# Mutating a minibinder against a hydrogenase maturation protease

The target was a bacterial hydrogenase maturation protease.

Target sequence: MKKRVREGKIVILGVGNLLLGDEGVGVHLIQKLREMEIGEGIELVDGGTSLLDFIPQREDVSKLIIVDAIKLGGKPGTTYKICVDSSLLKGAKGMTSLHQLGVVETLAIAQKMGKLPPTIIIGIEPKEIGYGLKLSSEVERKMGKMVNLILGEVKDKRN

Starting binder sequence: MEFFTKKEIKKVEKGFKNAPEELKKEGIEISPETGEKWAKAQVRYLENVNKGIYDPEAKREFASVLLDMAELYREYRKVKKEVKAQ

A model of the two together, with the target as the first chain:
């Protein structure tokens, strides 16, 4: 019984699409993390653009880490850590990207249903948006930093 | 107030218009007409965001492109997996 309470999964969810330039960075990061030994109790999910089916179905998630490109007006390659709350979900104006509409709506639905676990977004400012098969050099140079930020959130939870 | 610059919007437009030719090199056939439709839908939505305009039809067309790209992403992954699995 005690093990189940402490064994809720940390889910790292990469959002985006490899065909959409820097907006595929979340998927690239999931692929990179899958090649690493990152520990038990952690689930890596390539969510693509289908977040709605994932979040409402999961009651075994203790923390959700969303990895995504987020346009906030910084220089391309700037990294962000954002705690998701109701004000963020209402104020999407500062987080606009090509696929971000779907993400914000999905999180808002899950929160209304009372099914949103503690959620953090680890984001990076894109340089290239729209169709494209490659990360920009600005984003690619920050992949190691993004991994470290993601793993930092995992380690904090495991203590 | 502009969340997307005019240069960014033009880049998005050109990228989607050219996507069929680029996807063909990856073994995926998409009509140039589809690329034009994608570009138009994305540009319309991005311009609405800049203007603070809520347009449900534009939002639906934008989302339809995301669904198309999700399907293409699944196909693209199959192609890349077959190449790696010599």
């Amino acid at each position: 019984m005690k093990k189940r309470v402490r064994e809720g999964k940390i889910v790292i969810l990469g959002v985006g699409n490899l065909l959409l330039g820097d907006e595929g960075v979340g998927v690239h990061l999931i692929q990179k993390l899958r090649e690493m030994e990152i520990g038990e109790g952690i689930e890596l999910v390539d969510g693509g653009t289908s977040l709605l089916d994932f979040i409402p179905q999961r009651e075994d998630v203790s923390k959700l880490i969303i990895v995504d490109a987020i346009k906030l007006g910084g220089k391309p390659g700037t990294t962000y850590k954002i705690c998701v709350d109701s004000s963020l979900l209402k104020g999407a104006k500062g987080m606009t990207s090509l696929h971000q509409l779907g993400v914000v709506e999905t999180l808002a639905i899950a929160q209304k249903m009372g099914k949103l676990p503690p959620t953090i977004i680890i984001g990076i400012e894109p340089k290239e948006i729209g169709y494209g098969l490659k990360l920009s050099s600005e984003v690619e140079r920050k992949m190691g930093k993004m991994v470290n930020l993601i793993l930092g959130e995992v380690k904090d939870k495991r203590n | 107030m502009e969340f997307f610059t005019k240069k960014e919007i033009k880049k998005v437009e050109k990228g989607f218009k050219n996507a069929p030719e680029e996807l063909k090199k990856e073994g995926i056939e998409i009509s140039p007409e589809t690329g034009e439709k994608w570009a138009k839908a994305q540009v319309r939505y991005l311009e609405n965001v800049n203007k603070g305009i809520y347009d449900p039809e534009a939002k639906r067309e934008f989302a339809s492109v995301l669904l198309d790209m999700a399907e293409l992403y699944r196909e693209y992954r199959k192609v890349k997996k077959e190449v790696k699995a010599q």

All structures and mutation effects described here were computed by a predictive model, not measured.

## Candidate 1: Lys59Arg

Lys59, in the binder's third helix, formed a salt bridge with target Glu105. Replacing it with arginine was predicted to be neutral, so the starting design stayed. Arg59 kept the bridge and also touched target Leu101, suggesting that either positive side chain served.

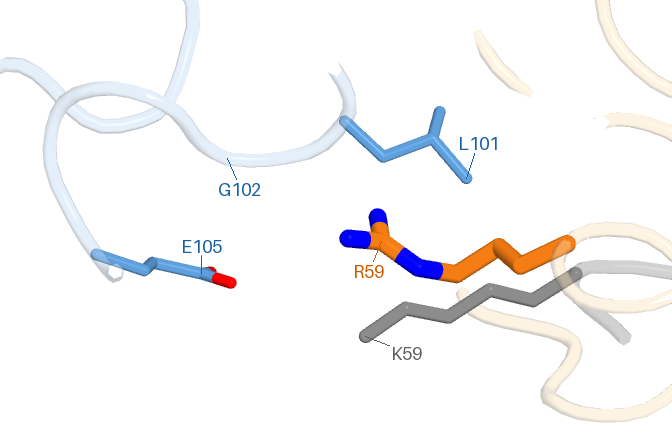
Lys59Arg, with the old side chain in gray, the new one in orange, and target Leu101, Gly102 and Glu105 in blue. Throughout, dashed lines are the polar contacts of just the one model drawn; the discussion ignores those that don't recur across predictions.

## Candidate 2: Tyr76Phe

Further along that helix, Tyr76 rested against target Leu19 and Leu133. Phenylalanine left the design about as likely to bind, by the model, and was not adopted. Its ring met the same leucines, so the hydroxyl apparently added little.

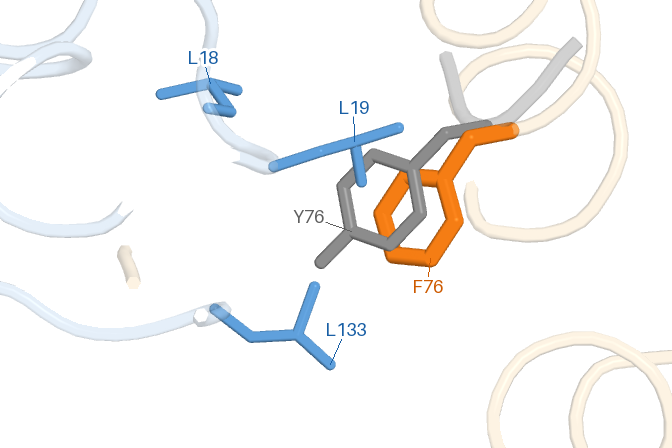
Tyr76Phe beside target Leu18, Leu19 and Leu133.

## Candidate 3: Gln42His

Gln42, in the binder's second helix, had no consistent contact with the target. Histidine was expected to enhance affinity, and this became the best design so far. His42 lay against target Leu20, while binder Phe3 gained a contact with target Gly94. The flat ring may have covered the leucine better than a flexible amide could.

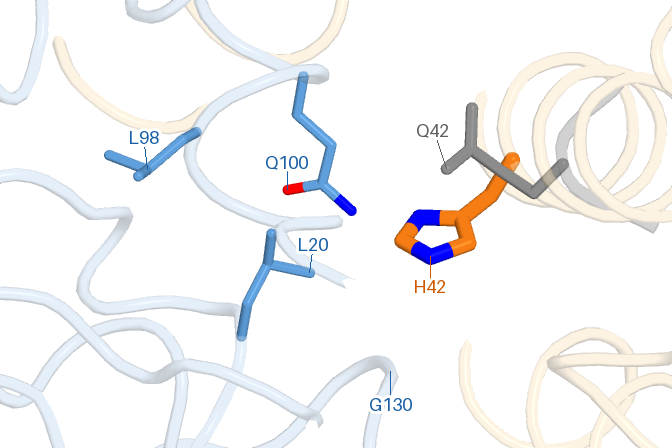
Gln42His with target Leu20, Leu98, Gln100 and Gly130.

## Candidate 4: Gly15Phe/Trp38Phe/Leu67Thr

One residue changed in each binder helix. Gly15 had grazed target Tyr131, Trp38 had leaned on target Leu19, and Leu67 had just reached target Thr49. The combination was predicted to be strongly deleterious and was dropped. The model could not place the binder reliably. Crowding at position 15 was one possibility, but no mutation could be singled out.

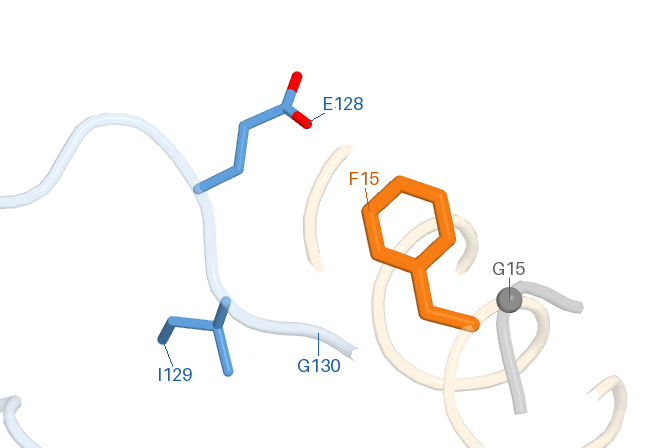
Gly15Phe near target Glu128, Ile129 and Gly130.

## Candidate 5: Met69Leu

Met69, in the binder's third helix, sat against target Asn17, Leu19 and Leu20. Expected affinity hardly moved with leucine, and methionine stayed. Leu69 gave up that packing but made a backbone hydrogen bond to target Asn17. Elsewhere, binder Tyr73 and Tyr76 gained contacts while Lys59 lost its salt bridge, so gains and losses may have cancelled.

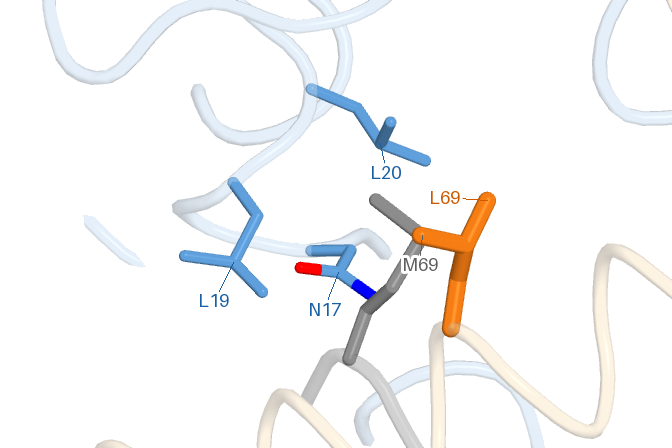
Met69Leu beside target Asn17, Leu19 and Leu20.

## Candidate 6: Leu23Gln/Lys59Pro/Tyr73Phe

In the binder's first helix, Leu23 touched target Tyr131 and Leu133. In its third, Lys59 paired with target Glu105, and Tyr73 met target Leu18, Leu19 and Leu133. By the model, this candidate was far less likely to bind, and it was discarded. No dependable arrangement emerged. Proline can disrupt a helix and glutamine suits a greasy patch poorly, though neither effect was isolated.

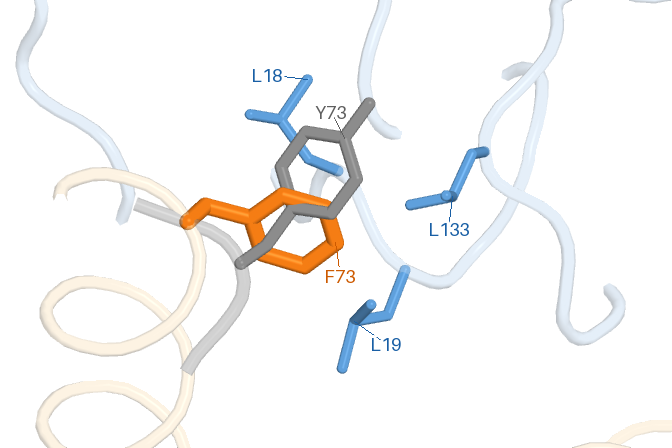
Tyr73Phe with target Leu18, Leu19 and Leu133.

## Candidate 7: Glu8Ala/Ala19Phe/Tyr45His

On the binder's first helix, Glu8 formed a salt bridge with target Lys71, and Ala19 touched target Tyr131. On its second, Tyr45 hydrogen-bonded to the backbone of target Thr96 and Gln100. Together the mutations were expected to reduce affinity sharply, and none was kept. With the binder's placement uncertain, contacts could not explain the loss.

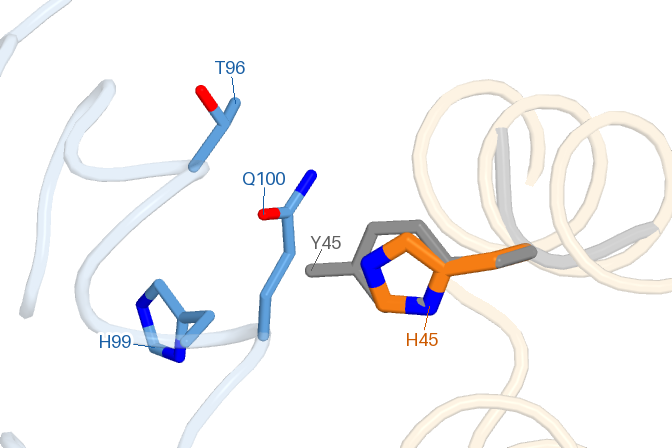
Tyr45His, overlaid on the earlier design's pose, with target Thr96, His99 and Gln100.

## Candidate 8: Phe16Asp

Phe16, in the binder's first helix, nestled among target Leu20, Gly130 and Tyr131. Aspartate was predicted to be deleterious, so phenylalanine remained. Asp16 hydrogen-bonded to the backbone of target Tyr131 but lost the ring's packing. That bond probably could not repay the cost of putting a charge against a largely nonpolar surface.

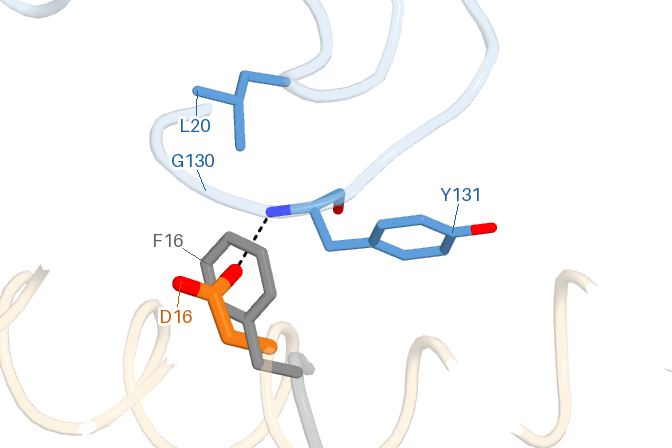
Phe16Asp among target Leu20, Gly130 and Tyr131.

## Candidate 9: Gly15Val/Trp38Tyr/Tyr45Asn

Binder Gly15 brushed target Tyr131, Trp38 contacted target Leu19, and Tyr45 bonded to the target backbone at Thr96 and Gln100. Changing all three made binding much less likely, by the model, and the candidate was set aside. It gave no trustworthy complex. Valine may have crowded position 15, or asparagine may have been too short to replace tyrosine.

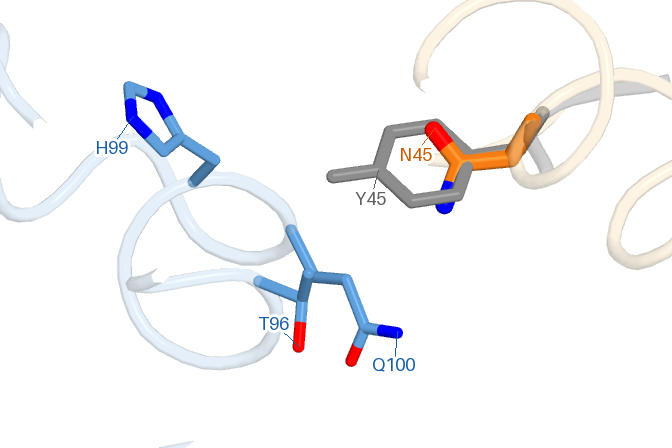
Tyr45Asn, overlaid on the earlier design's pose, with target Thr96, His99 and Gln100.

## Candidate 10: Ala19Met/Trp38Lys/Tyr76Trp

In the best design so far, Ala19 touched target Tyr131 and Trp38 touched target Leu19, while Tyr76 no longer made a consistent contact. This set was predicted to be beneficial, and all three mutations were carried forward.

Met19 stayed against target Tyr131, Lys38 had no regular partner, and Trp76 now covered target Leu19. Binder Glu22 and Met69 gained hydrogen bonds to target Tyr131 and Asn17, respectively, although binder Phe3 and Phe4 lost some packing. Larger side chains at 19 and 76 may have fitted the hydrophobic surface better, but the credit belonged to the set.

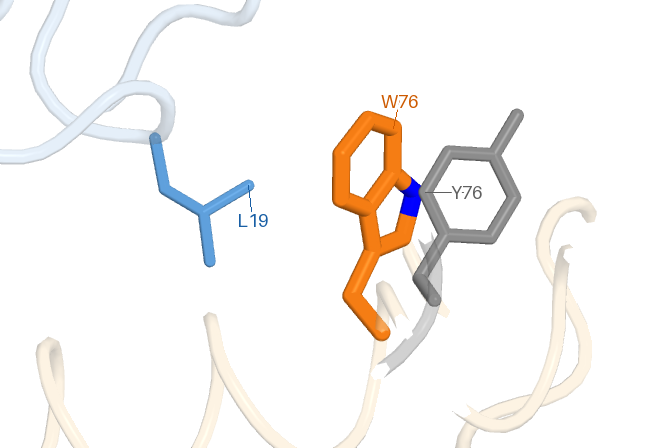
Tyr76Trp beside target Leu19.

## Candidate 11: Leu23Ala/Tyr45Ile/Ala70Gly

Binder Leu23 lay against target Tyr131, Tyr45 now lacked a stable target contact, and Ala70 in the third helix met target Thr49. A large reduction in affinity was expected, and the mutations were rejected. The model found no convincing placement. Trimming two side chains could have removed packing, and glycine could have loosened the helix.

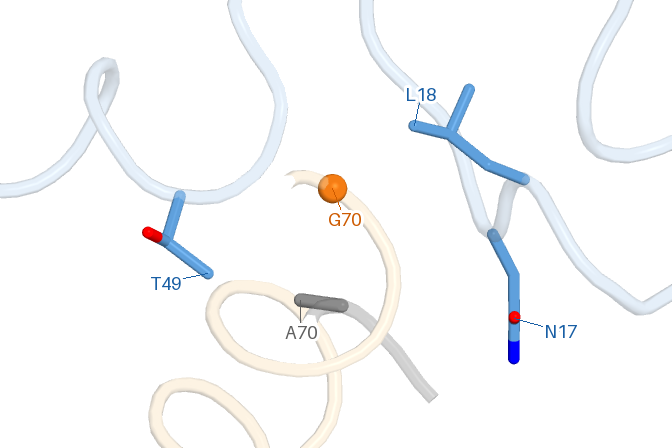
Ala70Gly near target Asn17, Leu18 and Thr49.

## Candidate 12: Lys59Arg

Binder Lys59 now only skimmed target Glu105. In this background, arginine was predicted to be neutral and was not retained. Arg59 formed a salt bridge with that glutamate, perhaps worth little because water competes for exposed charges.

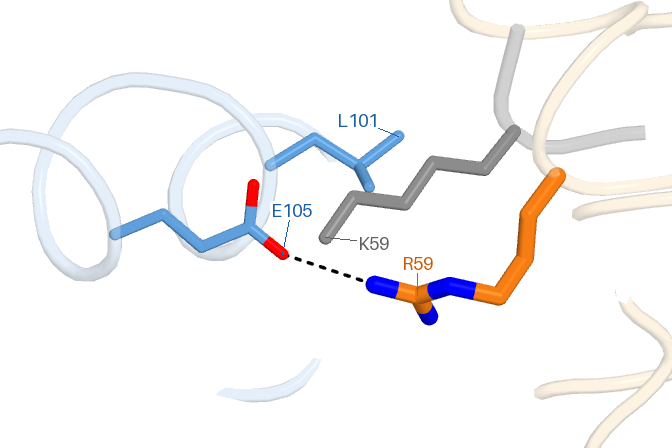
Lys59Arg with target Leu101 and Glu105.

## Candidate 13: Leu72Phe

Leu72, in the binder's third helix, made only glancing contact with target Leu19. The prediction for phenylalanine was strongly deleterious, so leucine stayed. There was no reliable complex to inspect, and the faint original contact did not explain so large an effect. The bulkier ring may have disturbed the binder's own packing.

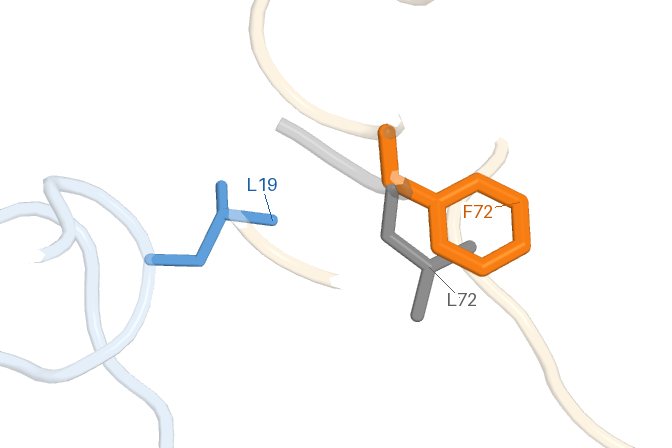
Leu72Phe near target Leu19.

## Candidate 14: Tyr73Glu

The neighboring binder residue, Tyr73, rested on target Asn17, Leu18 and Leu19. Glutamate made binding more likely, by the model, giving a new best design so far. Glu73 kept those contacts and added a hydrogen bond to the backbone of target Leu18. Binder Glu26 and Trp76 also reached target Leu133, while Glu22 lost its hydrogen bond to target Tyr131.

Glutamate's methylene groups plausibly preserved the packing while its carboxylate accepted a bond from a backbone amide. By contrast, binder Asp16 had gained its backbone bond at the expense of packing.

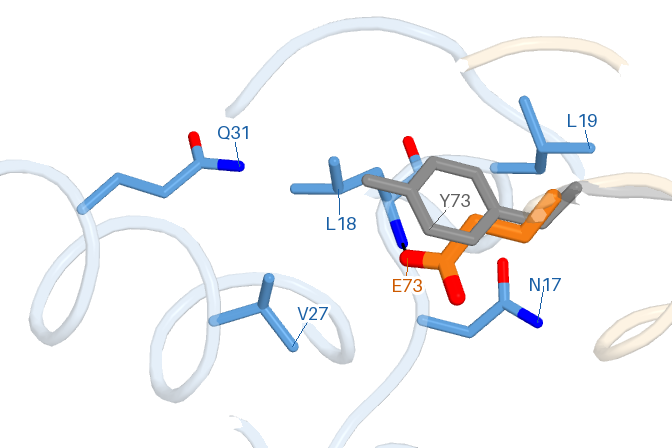
Tyr73Glu with target Asn17, Leu18, Leu19, Val27 and Gln31.

## Candidate 15: Phe4Trp

Phe4, in the binder's N-terminal loop, touched target Lys71, Gln100 and Ile129. Tryptophan was expected to leave affinity about the same and was not taken up. Trp4 kept the contacts with target Lys71 and Ile129, and binder Phe3 gained one with that lysine, but binder Glu8 lost its salt bridge. The larger ring seemed merely to redistribute contacts.

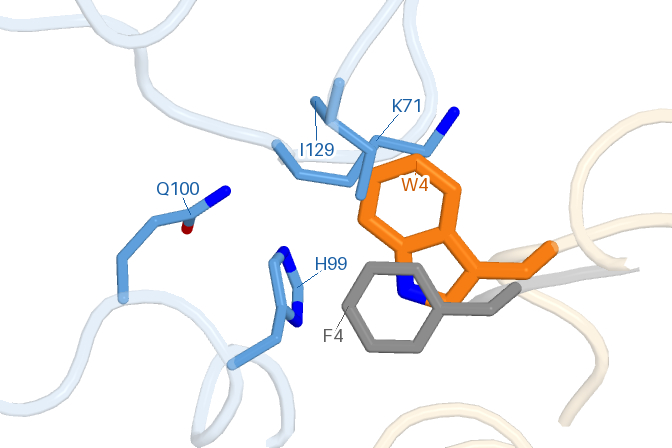
Phe4Trp among target Lys71, His99, Gln100 and Ile129.

## Candidate 16: Lys59Arg

With Glu73 in place, binder Lys59 once more formed a salt bridge with target Glu105. The predicted effect of arginine was neutral, and lysine stayed. Arg59 preserved the bridge, apparently adding nothing, while binder Trp76 lost contact with target Leu133.

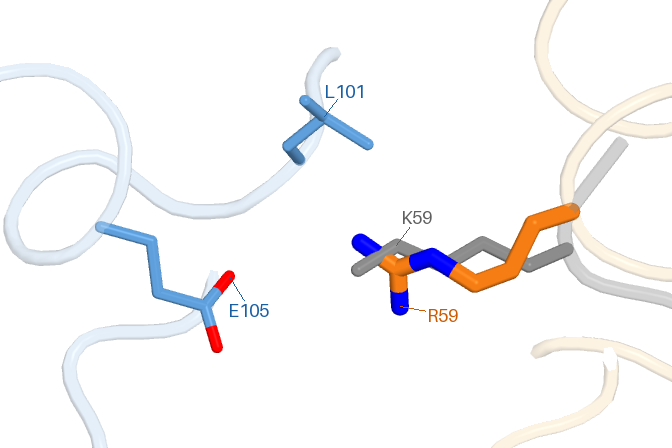
Lys59Arg beside target Leu101 and Glu105.

## The final design and what the predictions favored

Candidate 14 was the best overall, carrying Ala19Met/Trp38Lys/Gln42His/Tyr73Glu/Tyr76Trp. By the model, it was far more likely to bind than the starting design, and its interface was confidently predicted.

Final binder sequence: MEFFTKKEIKKVEKGFKNMPEELKKEGIEISPETGEKKAKAHVRYLENVNKGIYDPEAKREFASVLLDMAELEREWRKVKKEVKAQ

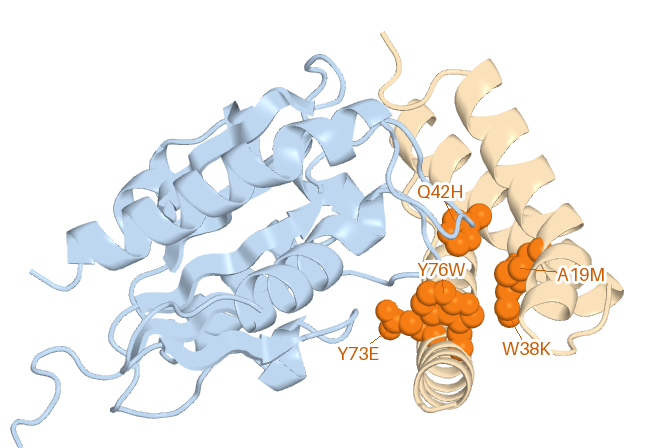
The final complex, with the target in pale blue, the binder in pale orange, and side chains that differ from the start as orange spheres.

The predictions favored hydrophobic coverage of two target loops, Asn17 to Leu20 and Ile129 to Leu133. The binder supplied it through aromatic residues at 4, 16 and 76 and nonpolar chains at 12, 19, 23 and 69. Histidine at 42 and a backbone-bonding glutamate at 73 were each favored as single mutations. Binder Glu8, Lys11, Lys59 and Arg77 added complementary charges for target Lys71, Glu128, Glu105 and Asp46, respectively, with no predicted gain from arginine at 59.

The predictions argued against aspartate at binder position 16 and phenylalanine at 72. They also disfavored combinations that enlarged Gly15, replaced Leu23 or Tyr45, or put proline or glycine in the third helix, although those mutations were never tested alone.